The target is the sporulation protein YabP from Eubacteriales: MDDIKAAKTKPHSINLEGREKLYITGITDVDSFNDTTVIVGTQMGELVIKGEELSISNLDVENGDVMIKGLIHSMVYESKAVNKSEKGFFKSLFK

The starting design is a 71-residue minibinder: SEEEERRARARRHGERQLAETREQEETNPRSALALYRLLARNGDEVVLEVLREGFPNDPPEWREALRAAEQ

Modelled complex:
Amino acid sequence: MDDIKAAKTKPHSINLEGREKLYITGITDVDSFNDTTVIVGTQMGELVIKGEELSISNLDVENGDVMIKGLIHSMVYESKAVNKSEKGFFKSLFK
Amino acid sequence: SEEEERRARARRHGERQLAETREQEETNPRSALALYRLLARNGDEVVLEVLREGFPNDPPEWREALRAAEQ
């Protein structure tokens, strides 16, 4: 019925051109952003991007798209869960 | 000092992001507005200072968005 709208499931993808333009689809939010770090919420988990002179060039919240410019060093997916079994014990070990 | 260097980098970053966003005002105003809102929501004080200084003739709607974010 509204599966395109309700899902808003443009597939998550990343496309890195020349280590200086990073196109990301399937985002849910931009959680944090500065010149060396951009943290993006995606359908597949939180994506942490590290680099130099990072800026956000295009942001389309309706389609869940963003383009990041700058010299890209790394892209690492992290989840909210600390470990596969993150109950209180593992939380105390990490924090 | 390390604080002065950190603030200088943050200011240069804010100026770069502002310039990028202003380039889009005419060609992709939806993206520009979304970026201004993101910066107002997630920017630190130095970035917000740069954004205010960069809008001496800014449109009223962008100034309202920044003011609301500063709250």
């Amino acid at each position: 019925m509204d599966d395109i709208k309700a899902a808003k499931t443009k597939p998550h993808s990343i496309n890195l051109e020349g280590r200086e333009k990073l196109y990301i689809t399937g985002i849910t939010d931009v959680d944090s952003f500065n010149d060396t770090t951009v943290i993006v919420g995606t359908q597949m988990g939180e994506l942490v991007i590290k680099g130099e002179e990072l800026s956000i060039s295009n942001l389309d919240v309706e389609n869940g798209d963003v383009m990041i410019k700058g010299l890209i060093h790394s892209m690492v997916y992290e989840s909210k869960a600390v470990n596969k079994s993150e109950k209180g014990f593992f939380k105390s070990l990490f924090k | 000092s390390e604080e002065e260097e950190r603030r200088a980098r943050a200011r240069r970053h804010g100026e770069r992001q502002l310039a990028e966003t202003r380039e889009q005002e005419e060609t992709n105003p939806r993206s520009a507005l979304a970026l201004y809102r993101l910066l107002a929501r997630n920017g630190d004080e130095v970035v917000l200072e740069v954004l205010r200084e960069g809008f001496p003739n800014d449109p009223p709607e962008w100034r309202e968005a920044l003011r609301a974010a500063e709250q």

The site centers on the target's strand segments D29–N34 and S55–D60, where the hydrophobic V30, F33, I56 and L59 lie among polar groups and accessible backbone. The acidic loop residues D35, E53 and E62 border it. The binder presents its first two helices to this surface, with H13, R16, Q17 and Q24 making contact from helix 1, and R30, S31, A34, L35, L38, L39, R41 and N42 from helix 2.

All structures and outcomes here are computed predictions, and no binding has been measured. Mutations are always in the binder. Each trial is compared with the baseline, the best design up to that point.

Problem. Trial 1 puts E20P in helix 1 and A34V in helix 2. How does the design fare?

Solution. It ranks far worse. In the baseline, E20 only grazes the target's I56, S57 and K69, while A34 rests against its L59. The variant cannot be placed reliably, so its contacts are unknown. Proline may disrupt the helix, or the branched valine may crowd L59. Both mutations are dropped.

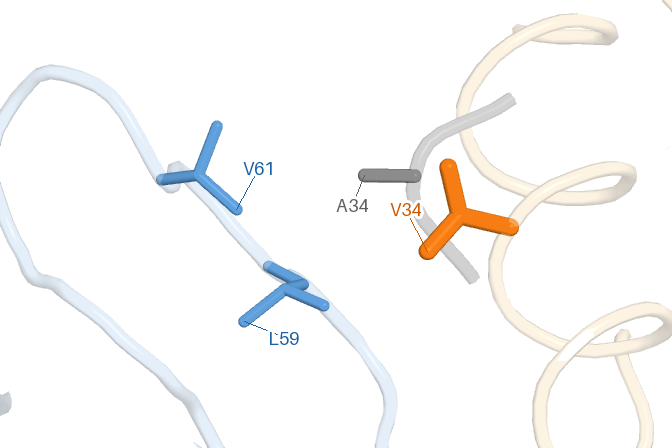
A34V near the target's L59 and V61, with the variant laid onto the earlier pose; in the close-ups, old side chains are gray, new ones orange and target residues blue. Each close-up shows one of several predicted models, with close polar atoms joined by dashes; the text counts only contacts that most of the models share.

Problem. What does Q24L, in helix 1, do in trial 2?

Solution. The ranking is essentially unchanged. Q24 hydrogen-bonds to the backbone of the target's S57, whereas leucine, which has no polar tip, leans on N58. The binder's A34 also loses touch with L59, and its R41 with the V30 backbone. The gains and losses seem to cancel, and the baseline stays.

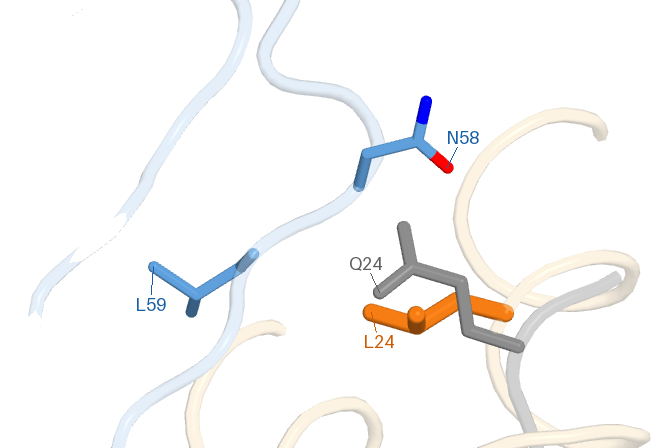
Q24L beside the target's N58 and L59, with the old binder laid onto the new pose.

Problem. Trial 3 combines S31T and L35I in helix 2. What follows?

Solution. The variant ranks about level and is not kept. Threonine preserves serine's hydrogen bond to the target's L59 backbone and adds contact with N58 and L59. Isoleucine, like leucine, sits against the target's I56 and L59. These similar side chains appear to do much the same jobs.

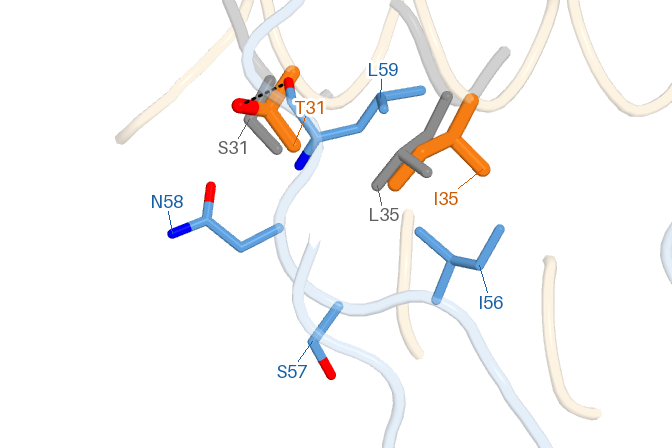
L35I and S31T with the target's I56, S57, N58 and L59.

Problem. Trial 4 pairs H13F with Q24L, both in helix 1. How does it compare?

Solution. The modelled interface improves, and this becomes the baseline. F13 meets the same target residues as histidine did, F33, N34 and D35, while L24 again trades the S57 backbone bond for contact with N58. Since Q24L alone made little difference, H13F probably supplies the gain, alone or together with L24. A less polar ring may suit the aromatic F33 better.

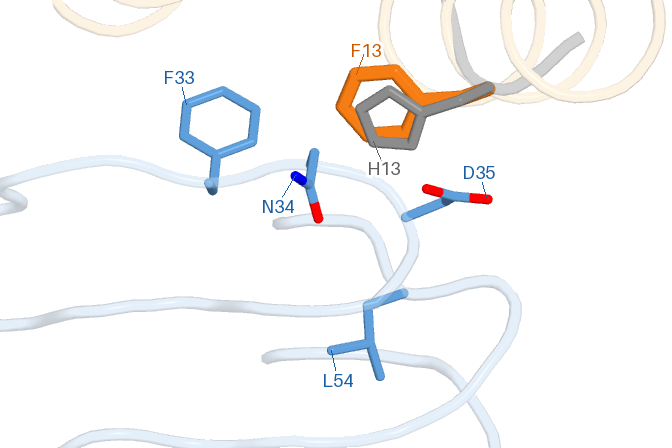
H13F with the target's F33, N34, D35 and L54.

Problem. What happens when trial 5 makes F13V?

Solution. The design ranks lower, so F13 stays. Valine touches the target's D35 and E53 but no longer F33 or N34, and the binder's L35 loses L59. New polar links from the binder's R12 and R16 to the target's E53 and S55 do not compensate. Hydrophobicity alone seems insufficient at position 13, where a ring can reach F33.

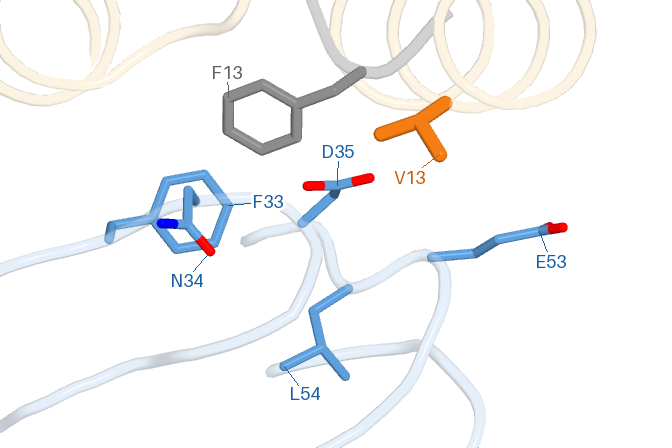
F13V with the target's F33, N34, D35, E53 and L54.

Problem. Trial 6 makes S31N in helix 2. What is the effect?

Solution. The mutation is predicted to stabilize the complex and is carried forward. Serine touches the target's L59 and bonds to its backbone. Asparagine instead hydrogen-bonds to N58 and lies against both L59 and D60, while the binder's N42 gains a bond to the target's D31 backbone. The longer, neutral amide plausibly fits this polar stretch more fully.

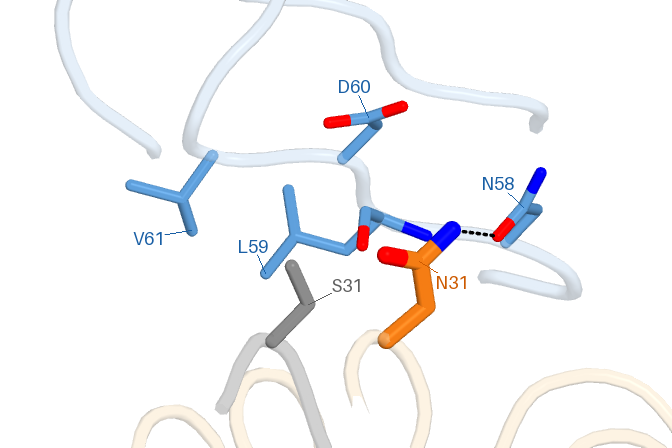
S31N with the target's N58, L59, D60 and V61.

Problem. Trial 7 brings Q17V and L24A to helix 1 and L39G to helix 2. Where does it rank?

Solution. Far lower, and it is discarded. Q17 lies along the target's S55 and I56 and bonds to the I56 backbone, but valine touches only F33. A24 lets go of N58, G39 scarcely reaches F33, and the binder's N31 swaps its bond to N58 for the L59 backbone. With every mutated side chain smaller, lost packing is a likely cause, though no one mutation can be blamed.

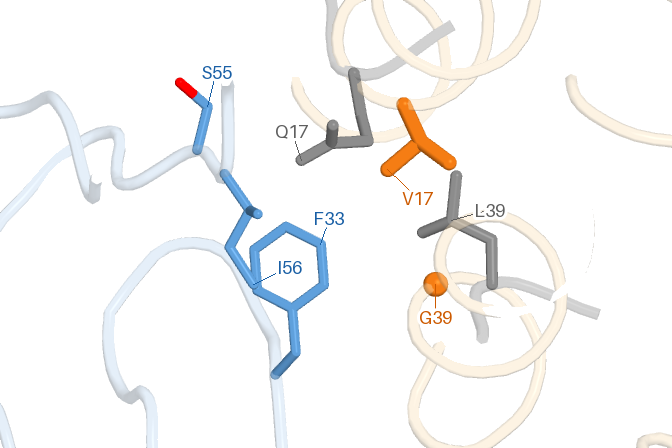
Q17V and L39G with the target's F33, S55 and I56.

Problem. How do Q17H, E20I and L24Q, all in helix 1, perform in trial 8?

Solution. The variant is inferior by the score and is set aside. H17 keeps the bond to the target's I56 backbone and adds F33 contact, and I20 settles against S57. However, Q24 only brushes S57–L59, where leucine rested on N58. The binder's R16 loses E53 and the L54 backbone, and its N31 exchanges N58 for backbone bonds to L59 and V61. The cost may lie in these wider rearrangements.

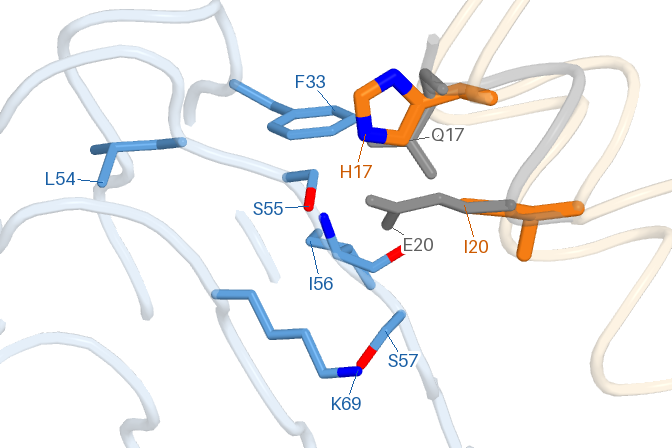
Q17H and E20I with the target's F33, L54, S55, I56, S57 and K69.

Problem. Trial 9 makes V46T in helix 3. What changes?

Solution. The ranking hardly moves, and the baseline stands. Neither valine nor the similarly shaped threonine engages the target. The binder's E20 gains contact with S57 and its R16 loses the bond to the L54 backbone, with no evident net effect.

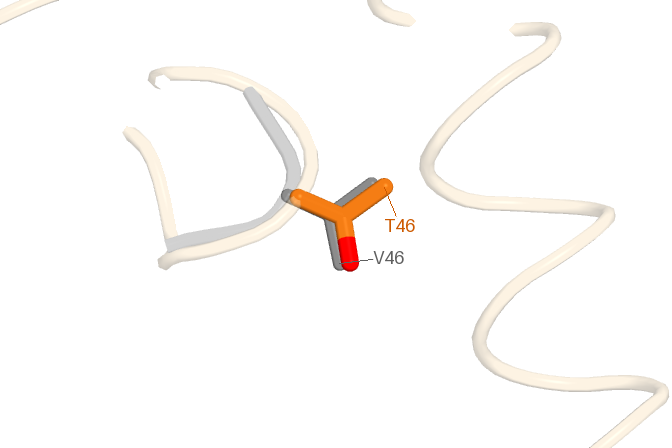
V46T, with the old binder laid onto the new pose and no target residue near enough to draw.

Problem. Trial 10 joins R16A in helix 1 with N31E in helix 2. What results?

Solution. The modelled interface deteriorates sharply, and both are dropped. Alanine gives up arginine's contact with the target's E53 and its bond to the L54 backbone. E31 still touches L59 and D60, but lacks the bond to N58 and brings a negative charge close to D60. Repulsion and the missing arginine could each contribute on this acidic surface.

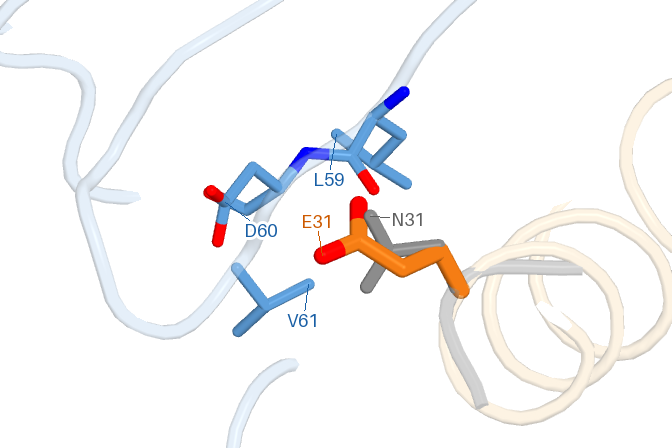
N31E with the target's L59, D60 and V61, the old binder laid onto the new pose.

Problem. What comes of F55A, in the binder's helix 3, in trial 11?

Solution. It ranks much the same and is not adopted. Neither the ring nor the methyl group has lasting contact with the target. The binder's R16 shifts from the target's L54 backbone to S55, apparently an even exchange.

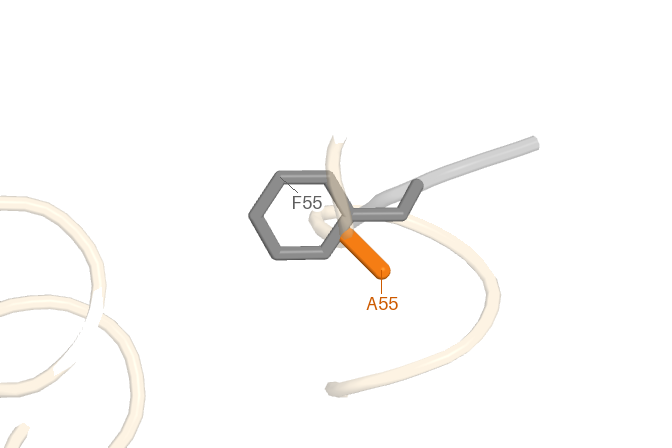
F55A, with the old binder laid onto the new pose and no target residue in drawing range.

Problem. Trial 12 makes L39F in helix 2 and G54A in helix 3. How do they do?

Solution. The variant is neither superior nor inferior by the score, so the baseline holds. F39 meets the target's F33 just as leucine does, and binder position 54 stays clear of the interface. Either large hydrophobic side chain seems adequate at 39.

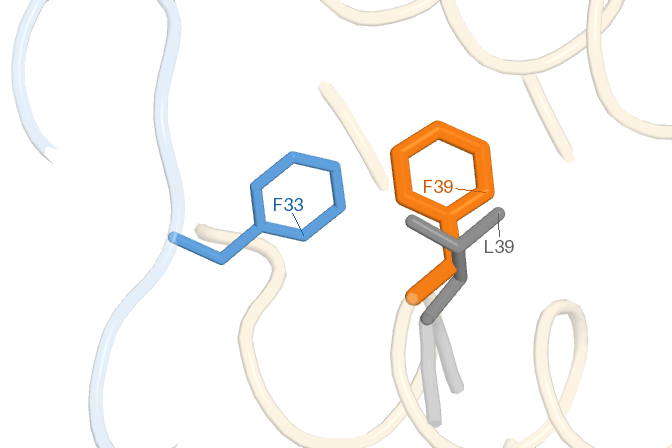
L39F beside the target's F33.

Problem. Where do Q17I and L24H, in helix 1, leave the design in trial 13?

Solution. They are predicted to destabilize the complex greatly and are not kept. Isoleucine touches the target's F33 and S55, but its side chain cannot hydrogen-bond to the I56 backbone. H24 leaves N58 and only skims S57. The binder's R16, N31 and L38 also lose contacts with E53, N58 and L59, respectively. As in trial 7, positions 17 and 24 change together, so their effects cannot be separated.

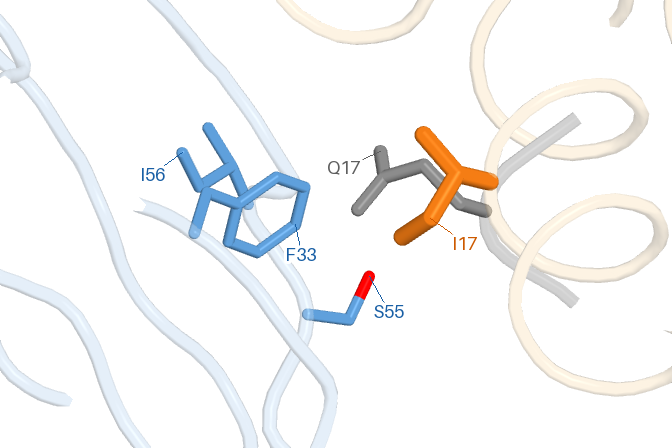
Q17I with the target's F33, S55 and I56.

Problem. Trial 14 makes E70L in helix 4. What is the outcome?

Solution. The design ranks about where it did, and E70 remains. Neither side chain engages the target, which probably explains why removing the charge matters so little.

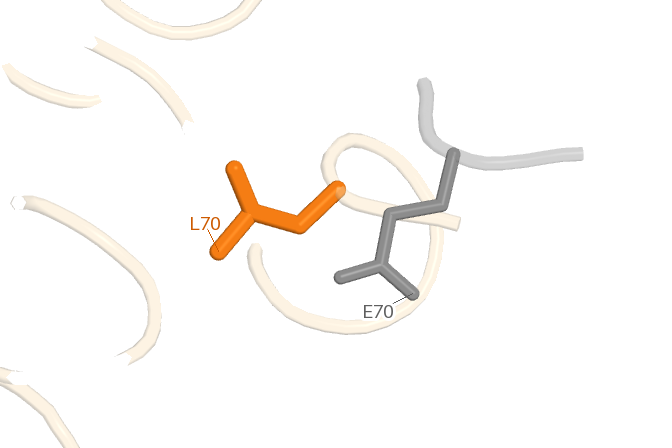
E70L, with the old binder laid onto the new pose and no target residue close enough to show.

Problem. How does E20D, in helix 1, fare in trial 15?

Solution. The predicted stability is about the same, and E20 stays. Glutamate only grazes the target's S55–S57 and K69, whereas aspartate forms a hydrogen bond to S55 and a salt bridge with K69. The binder's R16 again trades the L54 backbone for S55. The new polar pairs may merely replace interactions with water.

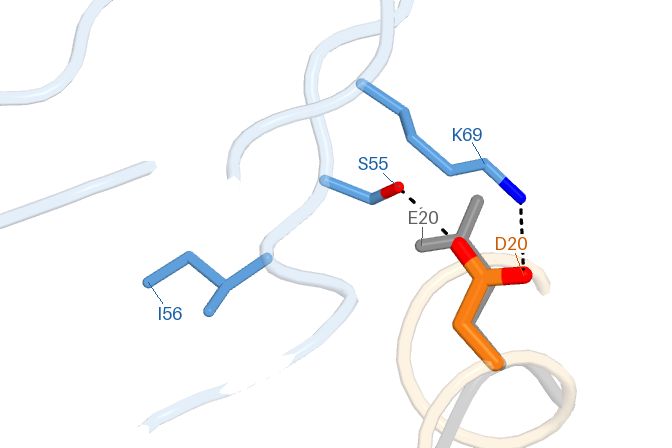
E20D with the target's S55, I56 and K69, the old binder laid onto the new pose.

Problem. Trial 16 combines A40L in helix 2, F55A in helix 3 and R63Q in helix 4. What happens?

Solution. The design ranks higher and becomes the baseline. None of these positions holds a contact with the target before or after, so contacts do not explain the gain. F55A alone made little difference, which points to the other mutations or the combination, perhaps acting through the binder's own fold.

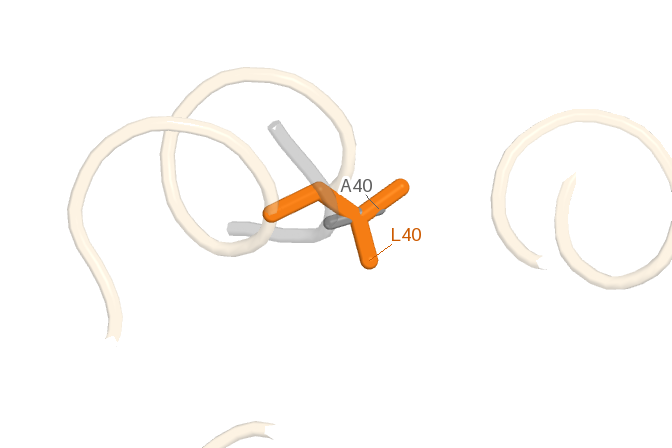
A40L, with the old binder laid onto the new pose and no target residue near enough to appear.

Problem. Trial 17 makes L24I in helix 1 and L35R in helix 2. How does it rank?

Solution. Far worse, and the baseline is retained. L24 normally rests on the target's N58, and L35 on I56 and L59, but the variant has no dependable predicted placement. Forcing a charged arginine against those hydrophobic side chains is a plausible cause, although L24I may contribute.

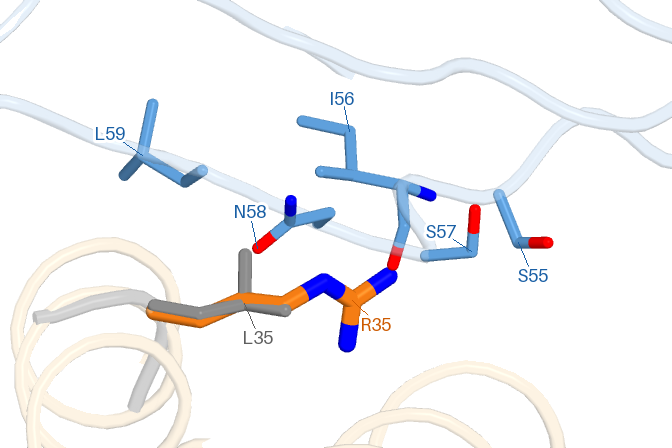
L35R near the target's S55–L59, with the variant laid onto the earlier pose.

Problem. What does Q17S, in helix 1, do in trial 18?

Solution. The modelled interface deteriorates, so Q17 stays. Glutamine contacts the target's F33 and I56 and bonds to the I56 backbone, while serine only brushes S55. The binder's E20 trades its K69 salt bridge, present in this baseline, for a bond to S55, and its N42 loses the D31 backbone. This single mutation suggests that position 17 needs reach as well as polarity.

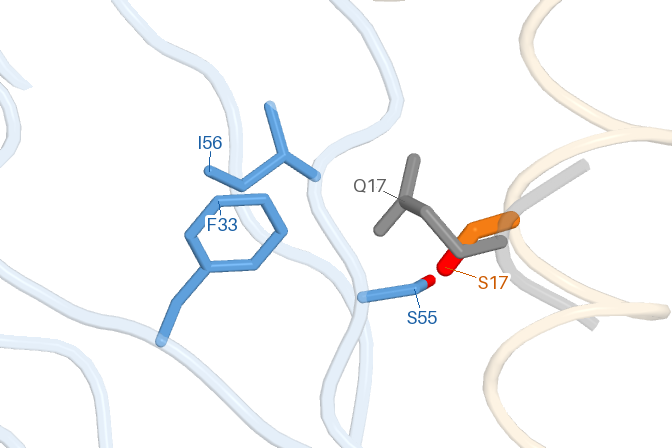
Q17S with the target's F33, S55 and I56.

The best design overall comes from trial 16 and carries H13F, Q24L, S31N, A40L, F55A and R63Q. It ranks far better than the start, and its interface is predicted with confidence.

Its sequence is: SEEEERRARARRFGERQLAETRELEETNPRNALALYRLLLRNGDEVVLEVLREGAPNDPPEWQEALRAAEQ

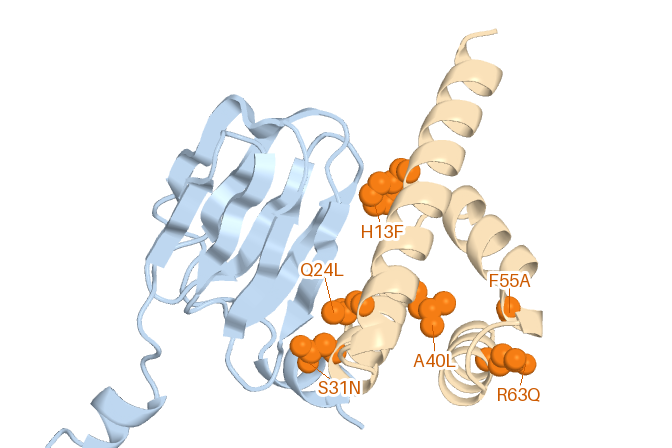
The final complex, with the target pale blue, the binder pale orange and side chains that differ from the start as orange spheres.

The predictions favor a binder that covers the target's hydrophobic residues and hydrogen-bonds to the strands beside them. On helix 1, they favor a phenylalanine ring at 13 against F33 and a long, neutral hydrogen-bonding side chain at 17 for the I56 backbone. Leucine at 24 rests on N58, though it brings no gain alone. On helix 2, they favor asparagine at 31 for N58, an aliphatic residue at 35 over I56 and L59, and a large hydrophobic residue at 39 against F33.

The final model also has contacts that no trial tests individually. The binder's L38 spans V30, F33, L59 and L93, and its A34 and R37 meet L93 in the target's helix. Its R9, R16, R30 and R41 face the acidic D35, E53, E62 and D29, respectively, while N42 bonds to the D31 backbone.

The predictions argue against valine at 13 and serine at 17. With less certainty, because other mutations accompany them, they also disfavor branched hydrophobic residues at 17, proline at 20, valine at 34, an acid at 31, a charge at 35, and stripping away the side chain at 16 or 39.